# Antibody interface design against a DUF1840 protein

The target is a DUF1840 domain-containing protein from Rhodocyclaceae.

Target sequence: MIVKFQSVATADIITFADVARVLLKILGKEPTARGVIVPEDMTEALARLAALCHKEGESAEAAPDSGVGVEAHELVALSQRVQPFIRMFDRAHLAGKPVTWTAAKDFYED

Starting antibody Fv, numbered sequentially along each chain: VH: QVQLVQSGAEVKKPGASVKVSCKAFGYTFTKHSIHWVRQAPGQGLEWVGWIDPDDGITNYAQKFQGRVTMTRDTSISTAYMELSRLRSDDTAVYYCARMDHLTYNLSIWGQGTMVTVSS VL: DIQMTQSPSSVSASVGDRVTIACRASESIYRNLNWYQQRPGKAPQLLIYAASTLQSGVPSRFSGSGSGTDFTLTINSLQPEDFATYYCQQSYSLRSTFGGGTKLEIK

Backbone model:
Amino acid sequence: MIVKFQSVATADIITFADVARVLLKILGKEPTARGVIVPEDMTEALARLAALCHKEGESAEAAPDSGVGVEAHELVALSQRVQPFIRMFDRAHLAGKPVTWTAAKDFYED
Amino acid sequence: QVQLVQSGAEVKKPGASVKVSCKAFGYTFTKHSIHWVRQAPGQGLEWVGWIDPDDGITNYAQKFQGRVTMTRDTSISTAYMELSRLRSDDTAVYYCARMDHLTYNLSIWGQGTMVTVSS
Amino acid sequence: DIQMTQSPSSVSASVGDRVTIACRASESIYRNLNWYQQRPGKAPQLLIYAASTLQSGVPSRFSGSGSGTDFTLTINSLQPEDFATYYCQQSYSLRSTFGGGTKLEIK
């Protein structure tokens, strides 16, 4: 299943639900069929995603589990794909525009 | 063990259609996409498209749009690729491969199906 | 779609040599680059993913490097089984694209 991330400030990002689920967990969002990240939340969102990139030259360490249940290998995989999202959120934040996502259905873990 | 098993070689005439099957073993078929990649004799790898077996959504390379149809049957864990209006330059080995939805790599490949298009 | 350019198209080398193969993307793909080995008559096999991470079971003489648009596969101390064709593939978008391949031949 695919998940589409959109903002008027950037081109769309299409990703698999597995990647989107990990991303949204890091951001403290529920993997619902649709949702929004408002400009007010983007400073924190960017800080969380940037923390993954600081370890790109080394094996990414698992972020402390805050109860969202993200495994270390999922963090490593996300860290390798996070740059387009960082760019999207940065552009959306600068423009004062939200980022939205849509999917065919909710994509919680089985 | 995880594997993909493809249907046997086919010989077709120009203008015909071919349908290649790809049966998945050893994993949950609906959890990962199936990609189709072809290789003409002595040539490189060419991506044809993918199907998500969960919902049947497809994405095709522009070159094949309008000629290729990808389907699946989840009851038998099998993906299909049908190519219509065949021409001699469609002669190739057609591979199915599983793309991991988290890493986006093609770590599991079928054995390939030779499709020969000749008059 | 993202275009992938490989060079050289073929290389002649001897057992024990060090070989480098280059791959360039038409736009930044960050580190989302995979390398595959294809022996004659066989399906491709994943060697390296995420530009530099070796797939399980791949010998340490293989290494990958690069980010952005320019990537390199290096084979140190070639072995007889390494004479094959090598492909890069971008894993940045869901629309997979491959480089043209590099055939590694025995000198």

All structures and effects on binding are computed, reflecting a prediction model's assessment of the interface rather than any measurement.

## The heavy-chain loops and light-chain CDR-L1 and CDR-L2

Round 1 combines heavy-chain S33→W and D52→T with light-chain Y30→D, and predicted affinity is far lower. Originally, heavy-chain S33 rests against target F16 and D52 hydrogen-bonds to the target M1 backbone, while light-chain Y30 meets target Q83, P84 and R87. The variant cannot be placed reliably, so crowding by tryptophan and loss of the tyrosine ring are only possible causes.

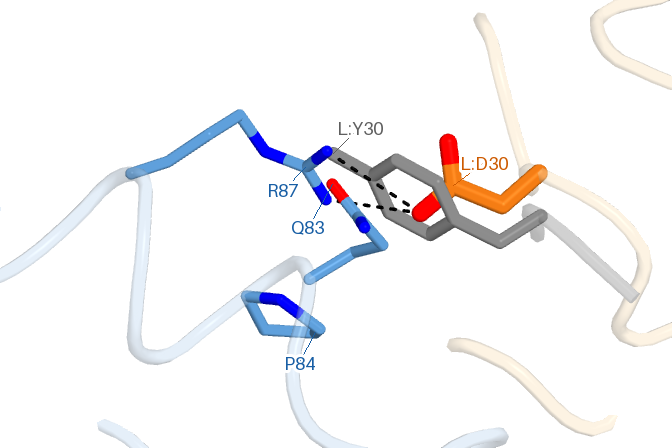
Light-chain Y30→D is shown with the old side chain gray, the new one orange, and target Q83, P84 and R87 blue. Here and below, any dashes link polar atoms that lie close in one sampled model; the description keeps to bonds found in a majority of the models.

Round 2 makes heavy-chain D52→R and Y104→V with light-chain A50→D, and is expected to reduce affinity sharply. In the template, the best design so far, heavy-chain Y104 lies against target F16, V19 and R81, and light-chain A50 against target Q80. No dependable arrangement emerges. Valine may underfill the aromatic site, but both other changes alter charge.

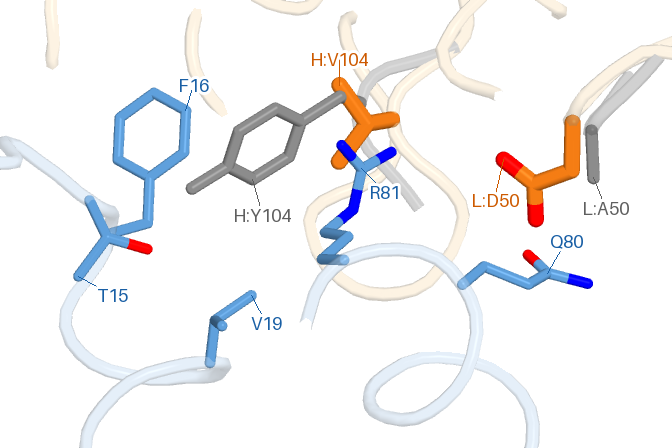
Heavy-chain Y104→V and light-chain A50→D are overlaid on the earlier pose near target F16, V19, Q80 and R81.

In round 3, heavy-chain W50→Y, D54→E and D55→N are predicted to diminish binding greatly. Beforehand, W50 contacts target I2, D54 forms a salt bridge with target K105, and D55 grazes target M1. Although each change is conservative, the binding mode becomes uncertain, and no single culprit is identifiable.

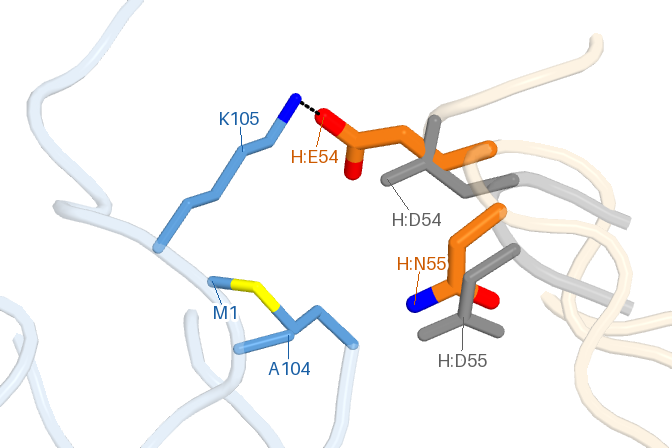
Heavy-chain D54→E and D55→N appear with target M1, A104 and K105.

Round 4, light-chain R31→Y and N32→F, is predicted to be strongly deleterious. These CDR-L1 changes remove the groups that form a salt bridge with target E56 and hydrogen bonds with target Q80 and R81. Two rings may suit this polar patch poorly, though there is no trustworthy complex to confirm it.

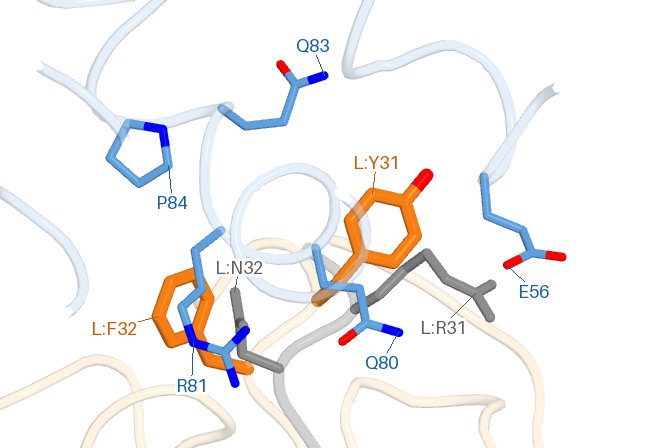
Light-chain R31→Y and N32→F appear with target E56, Q80 and R81.

Round 5 pairs heavy-chain D54→Y with light-chain N32→S and is predicted to be neutral. The tyrosine exchanges the salt bridge for packing against target M1 and K105. Serine keeps the hydrogen bond to the target Q80 backbone but loses that to R81. Gains may offset losses, and the starting design remains the template.

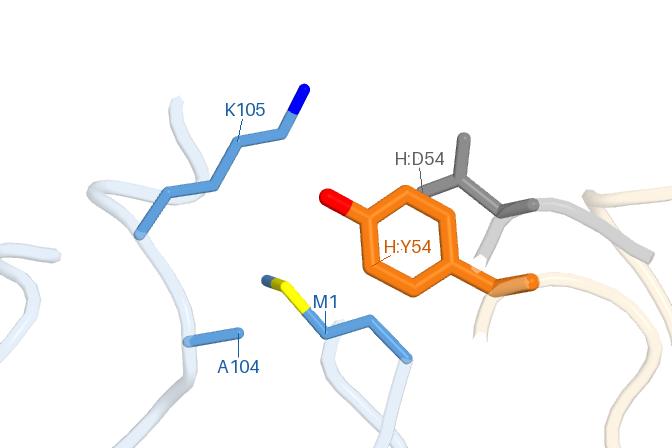
Heavy-chain D54→Y is drawn beside target M1, A104 and K105.

## CDR-H3 and the surroundings of target F16

In round 6, heavy-chain L102→Y and T103→Q leave predicted affinity about the same. Both positions still hydrogen-bond to target R81 through their backbones, which may explain their tolerance of new side chains. The tyrosine retains leucine's contacts with target D18, E74 and A77, though not V19. Neither change is kept.

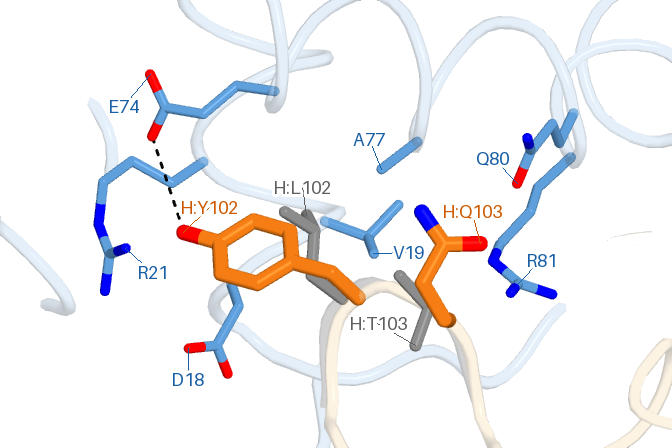
Heavy-chain L102→Y and T103→Q appear with target D18, V19, E74, A77 and R81.

Round 7 introduces heavy-chain H101→N and Y104→F, which are expected to enhance affinity. Asparagine preserves the contacts with target F16 and D18. Phenylalanine gives up hydrogen bonds to target T15 and the F16 backbone but still sits against F16, V19 and R81, suggesting that the ring matters more than the hydroxyl. Heavy-chain W50 also gains contact with target F16, and heavy-chain D52 and D54 with target M1. Both changes enter the template, their contributions unresolved.

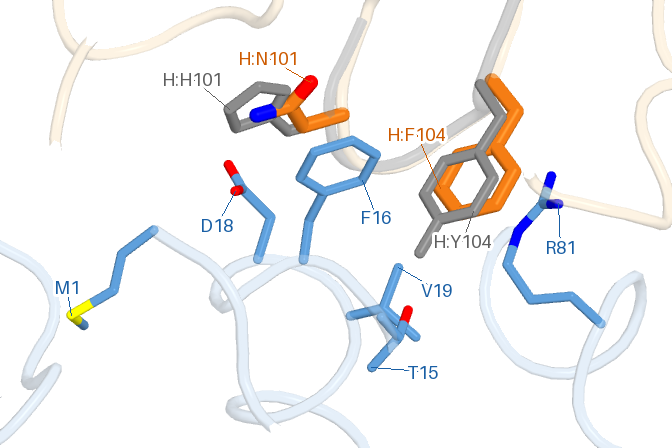
Heavy-chain H101→N and Y104→F appear with target T15, F16, D18, V19 and R81.

With heavy-chain D100→N and N101→D plus light-chain R31→M, round 8 has lower predicted affinity. Heavy-chain position 100 still lacks a stable contact, and position 101 stays against target F16 and D18. Light-chain R31 only brushes target Q80 in this template, as does methionine. The contacts do not explain the decline.

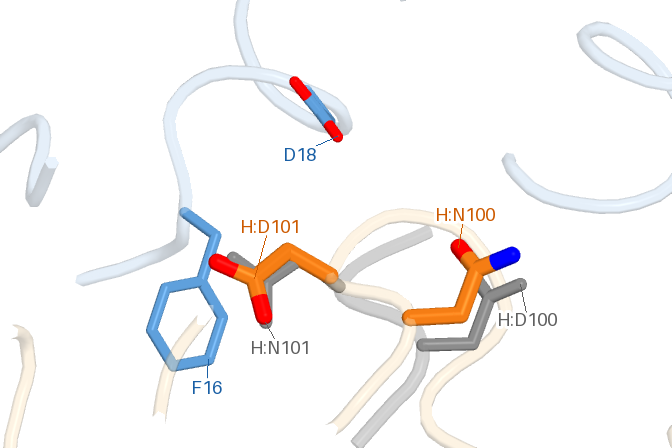
Heavy-chain D100→N and N101→D are drawn with target F16 and D18.

Round 9 couples heavy-chain N101→D to light-chain Y92→H and is predicted to diminish binding severely. The aspartate touches target F16 but no longer D18, while the smaller histidine in CDR-L3 scarcely reaches target P84. CDR-H2 also loses contacts with target M1 and I2. Aromatic rings pack well against proline, so that loss may contribute.

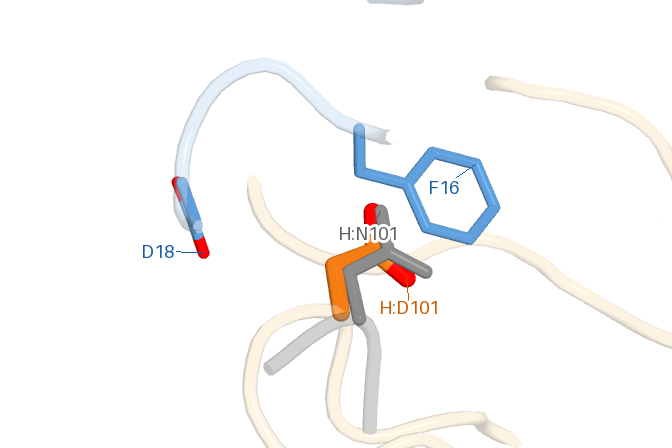
Heavy-chain N101→D is shown beside target F16 and D18.

Round 10, heavy-chain S33→F and D55→F, is expected to reduce affinity greatly. In the template, S33 adjoins target F16, and D55 contacts target M1 and hydrogen-bonds to the I2 backbone. The variant has no convincing placement. As in round 1, a ring may be too large for heavy-chain position 33, although neither round isolates it.

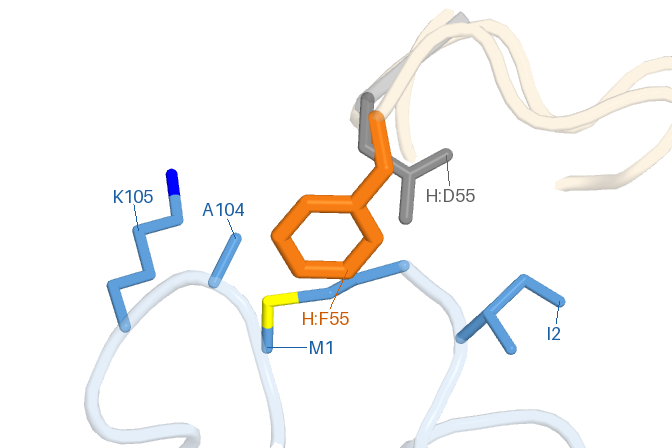
Heavy-chain D55→F is superposed on the earlier pose near target M1, I2 and K105.

## CDR-H1 and the light-chain contacts around target R81

Round 11 tests heavy-chain K31→R with light-chain R31→M, a pair predicted to be neutral. Where lysine hardly reaches target D110, arginine forms a salt bridge, while methionine loses a marginal contact with target Q80. The added bridge brings no evident net benefit, and the round 7 template stands.

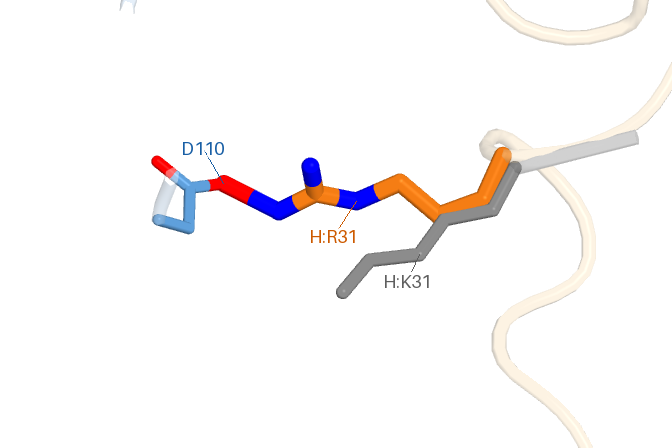
Heavy-chain K31→R is shown with target D110.

In round 12, heavy-chain K31→Y with light-chain S91→Y and Y92→W is predicted to be deleterious. Both light-chain positions gain backbone hydrogen bonds to target R81, while heavy-chain L102 and T103 lose theirs, and packing against target P84 persists. Heavy-chain Y31 only skims target D110. Removing a positive charge near that acidic residue may be costly, but the changes are not separated.

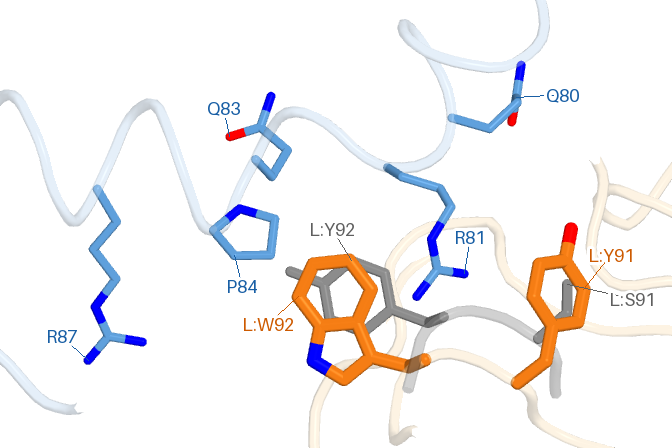
Light-chain S91→Y and Y92→W appear with target Q80, R81, P84 and R87.

Round 13 combines heavy-chain N101→D with light-chain N32→T and S91→W, and is predicted to boost binding. Aspartate keeps the contacts with target F16 and D18, and threonine surrenders the hydrogen bond to target Q80. The light-chain W91 backbone now bonds to target R81 in place of heavy-chain L102 and T103. Round 12 shows a similar exchange, so that bond alone is an unlikely explanation. New packing of light-chain R31 against target Q80 and light-chain L94 against target T15 suggests a better-seated light chain. All three changes are carried forward.

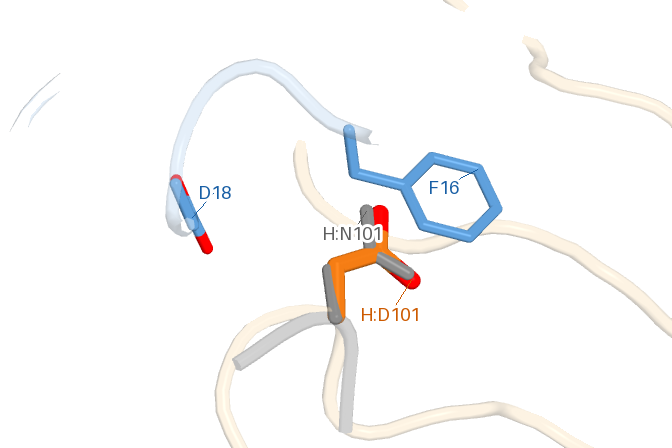
Heavy-chain N101→D is drawn next to target F16 and D18.

Round 14 makes light-chain R31→M, T32→N and W91→S, and predicted affinity is lower. Asparagine recovers hydrogen bonds to target Q80 and R81, but light-chain position 91 loses its bond to R81, and the new packing against target Q80 and T15 disappears. This fits a benefit from the light-chain T32 and W91 pair, although methionine confounds the comparison.

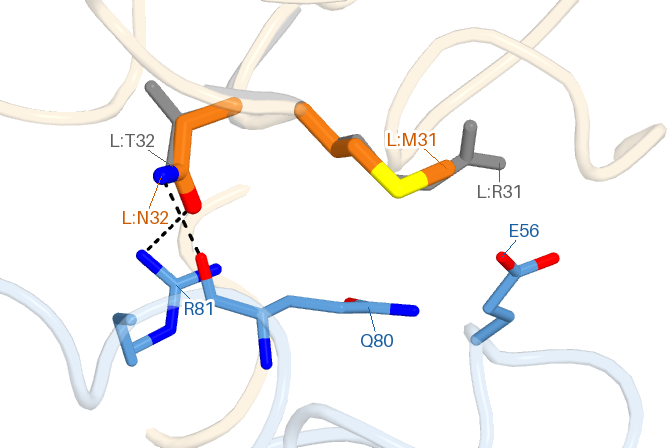
Light-chain R31→M and T32→N appear with target E56, Q80 and R81.

Heavy-chain K31→R and light-chain Y92→H, in round 15, are expected to reduce affinity. In this template the lysine forms a salt bridge with target D110, whereas arginine approaches the like-charged target R21. Histidine weakens the contact with target P84 and loses tyrosine's hydrogen bond to R87. Either change could be responsible, and the second echoes round 9.

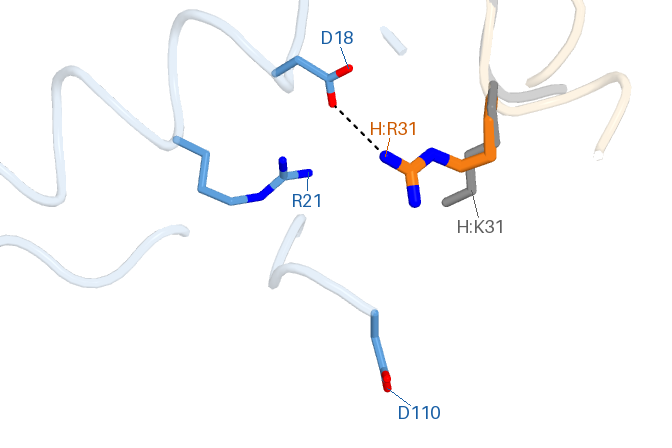
Heavy-chain K31→R is shown among target D18, R21 and D110.

Round 16 applies heavy-chain K31→R and light-chain R31→M to the current template and is predicted to diminish binding. The salt bridge to target D110 survives, but light-chain positions 31 and 50 both lose close contact with target Q80. The same pair is neutral in round 11, perhaps because light-chain R31 has little packing to lose there.

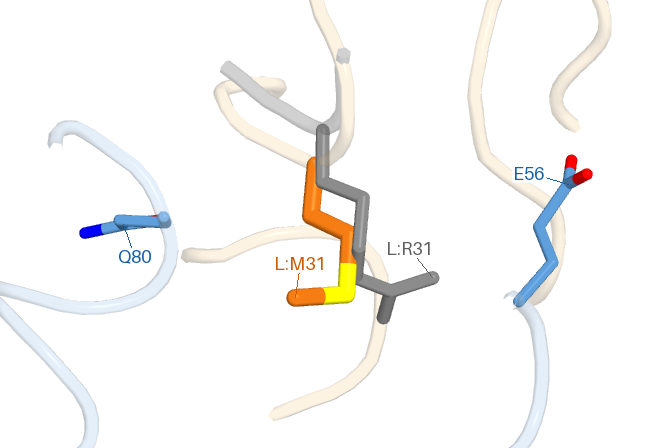
Light-chain R31→M is drawn with target E56 and Q80.

## The target strand and the interface rim

Round 17 brings together heavy-chain K31→L and M99→I with light-chain L94→W, and is predicted to be highly deleterious. In the template, heavy-chain M99 touches target F16 and light-chain L94 lies along target I14, T15 and F16. Branching or bulk may disturb this fit, and leucine cannot form a salt bridge with target D110. Without a reliable structure, these explanations remain tentative.

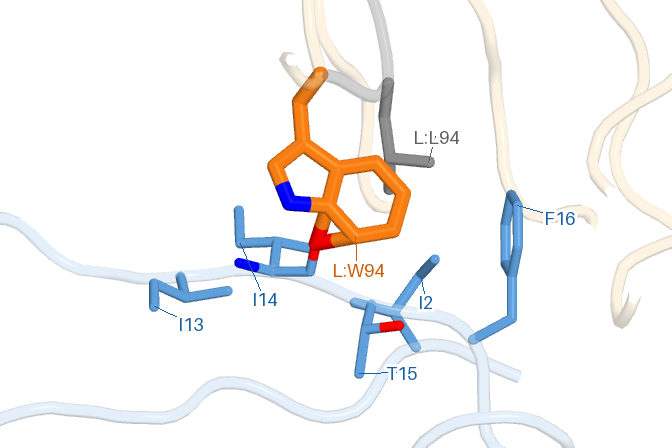
Light-chain L94→W appears with target I2, I14, T15 and F16.

In round 18, heavy-chain K31→R and D100→N with light-chain Y30→L leave predicted affinity essentially unchanged. Arginine pairs with target D18 and D110 but also nears R21, and heavy-chain position 100 still makes no lasting contact. Leucine meets target Q80 instead of Q83, while light-chain Y92 loses its packing against target P84. These effects may cancel, and the changes are not retained.

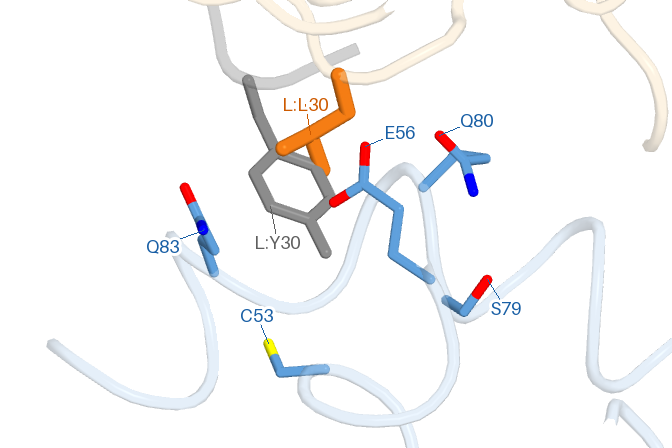
Light-chain Y30→L appears with target E56, S79, Q80 and Q83.

## The interface as a whole

The best design is the round 13 template, carrying heavy-chain H101→D and Y104→F and light-chain N32→T and S91→W. Its predicted affinity is far higher than that of the starting design, and its interface is modelled with moderate confidence.

Final sequence: VH: QVQLVQSGAEVKKPGASVKVSCKAFGYTFTKHSIHWVRQAPGQGLEWVGWIDPDDGITNYAQKFQGRVTMTRDTSISTAYMELSRLRSDDTAVYYCARMDDLTFNLSIWGQGTMVTVSS VL: DIQMTQSPSSVSASVGDRVTIACRASESIYRTLNWYQQRPGKAPQLLIYAASTLQSGVPSRFSGSGSGTDFTLTINSLQPEDFATYYCQQWYSLRSTFGGGTKLEIK

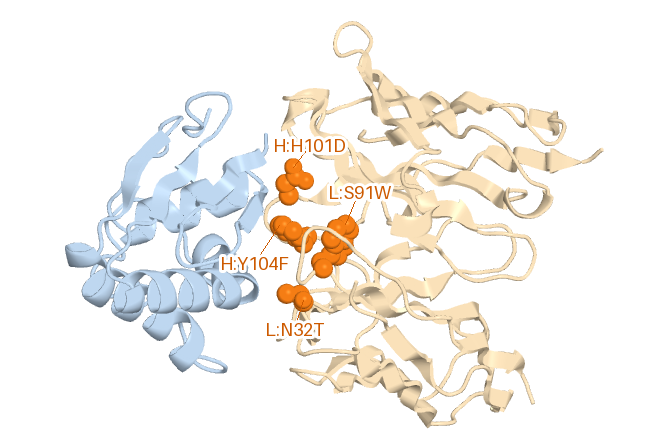
The final complex shows the target in pale blue, the binder in pale orange, and side chains differing from the start as orange spheres.

The predictions favor a close, largely hydrophobic fit around target F16 and its neighbors, supplied by heavy-chain W50, M99, L102 and F104 and light-chain L94, with a small residue at heavy-chain position 33. A short polar side chain suits heavy-chain position 101, though aspartate is not shown to help by itself. At the rim, heavy-chain D52, D54 and D55 hold the target's N-terminus and K105, and heavy-chain K31 pairs with target D110.

Along the target helix from Q80 to R87, the favored light-chain arrangement has arginine at 31, threonine at 32 together with tryptophan at 91, and tyrosine at 92. Variants with histidine at light-chain 92, rings at heavy-chain 33 or at both light-chain 31 and 32, valine at heavy-chain 104, or tryptophan at light-chain 94 all have lower predicted affinity. These are choices to avoid, with the reservation that each is assessed only alongside other changes.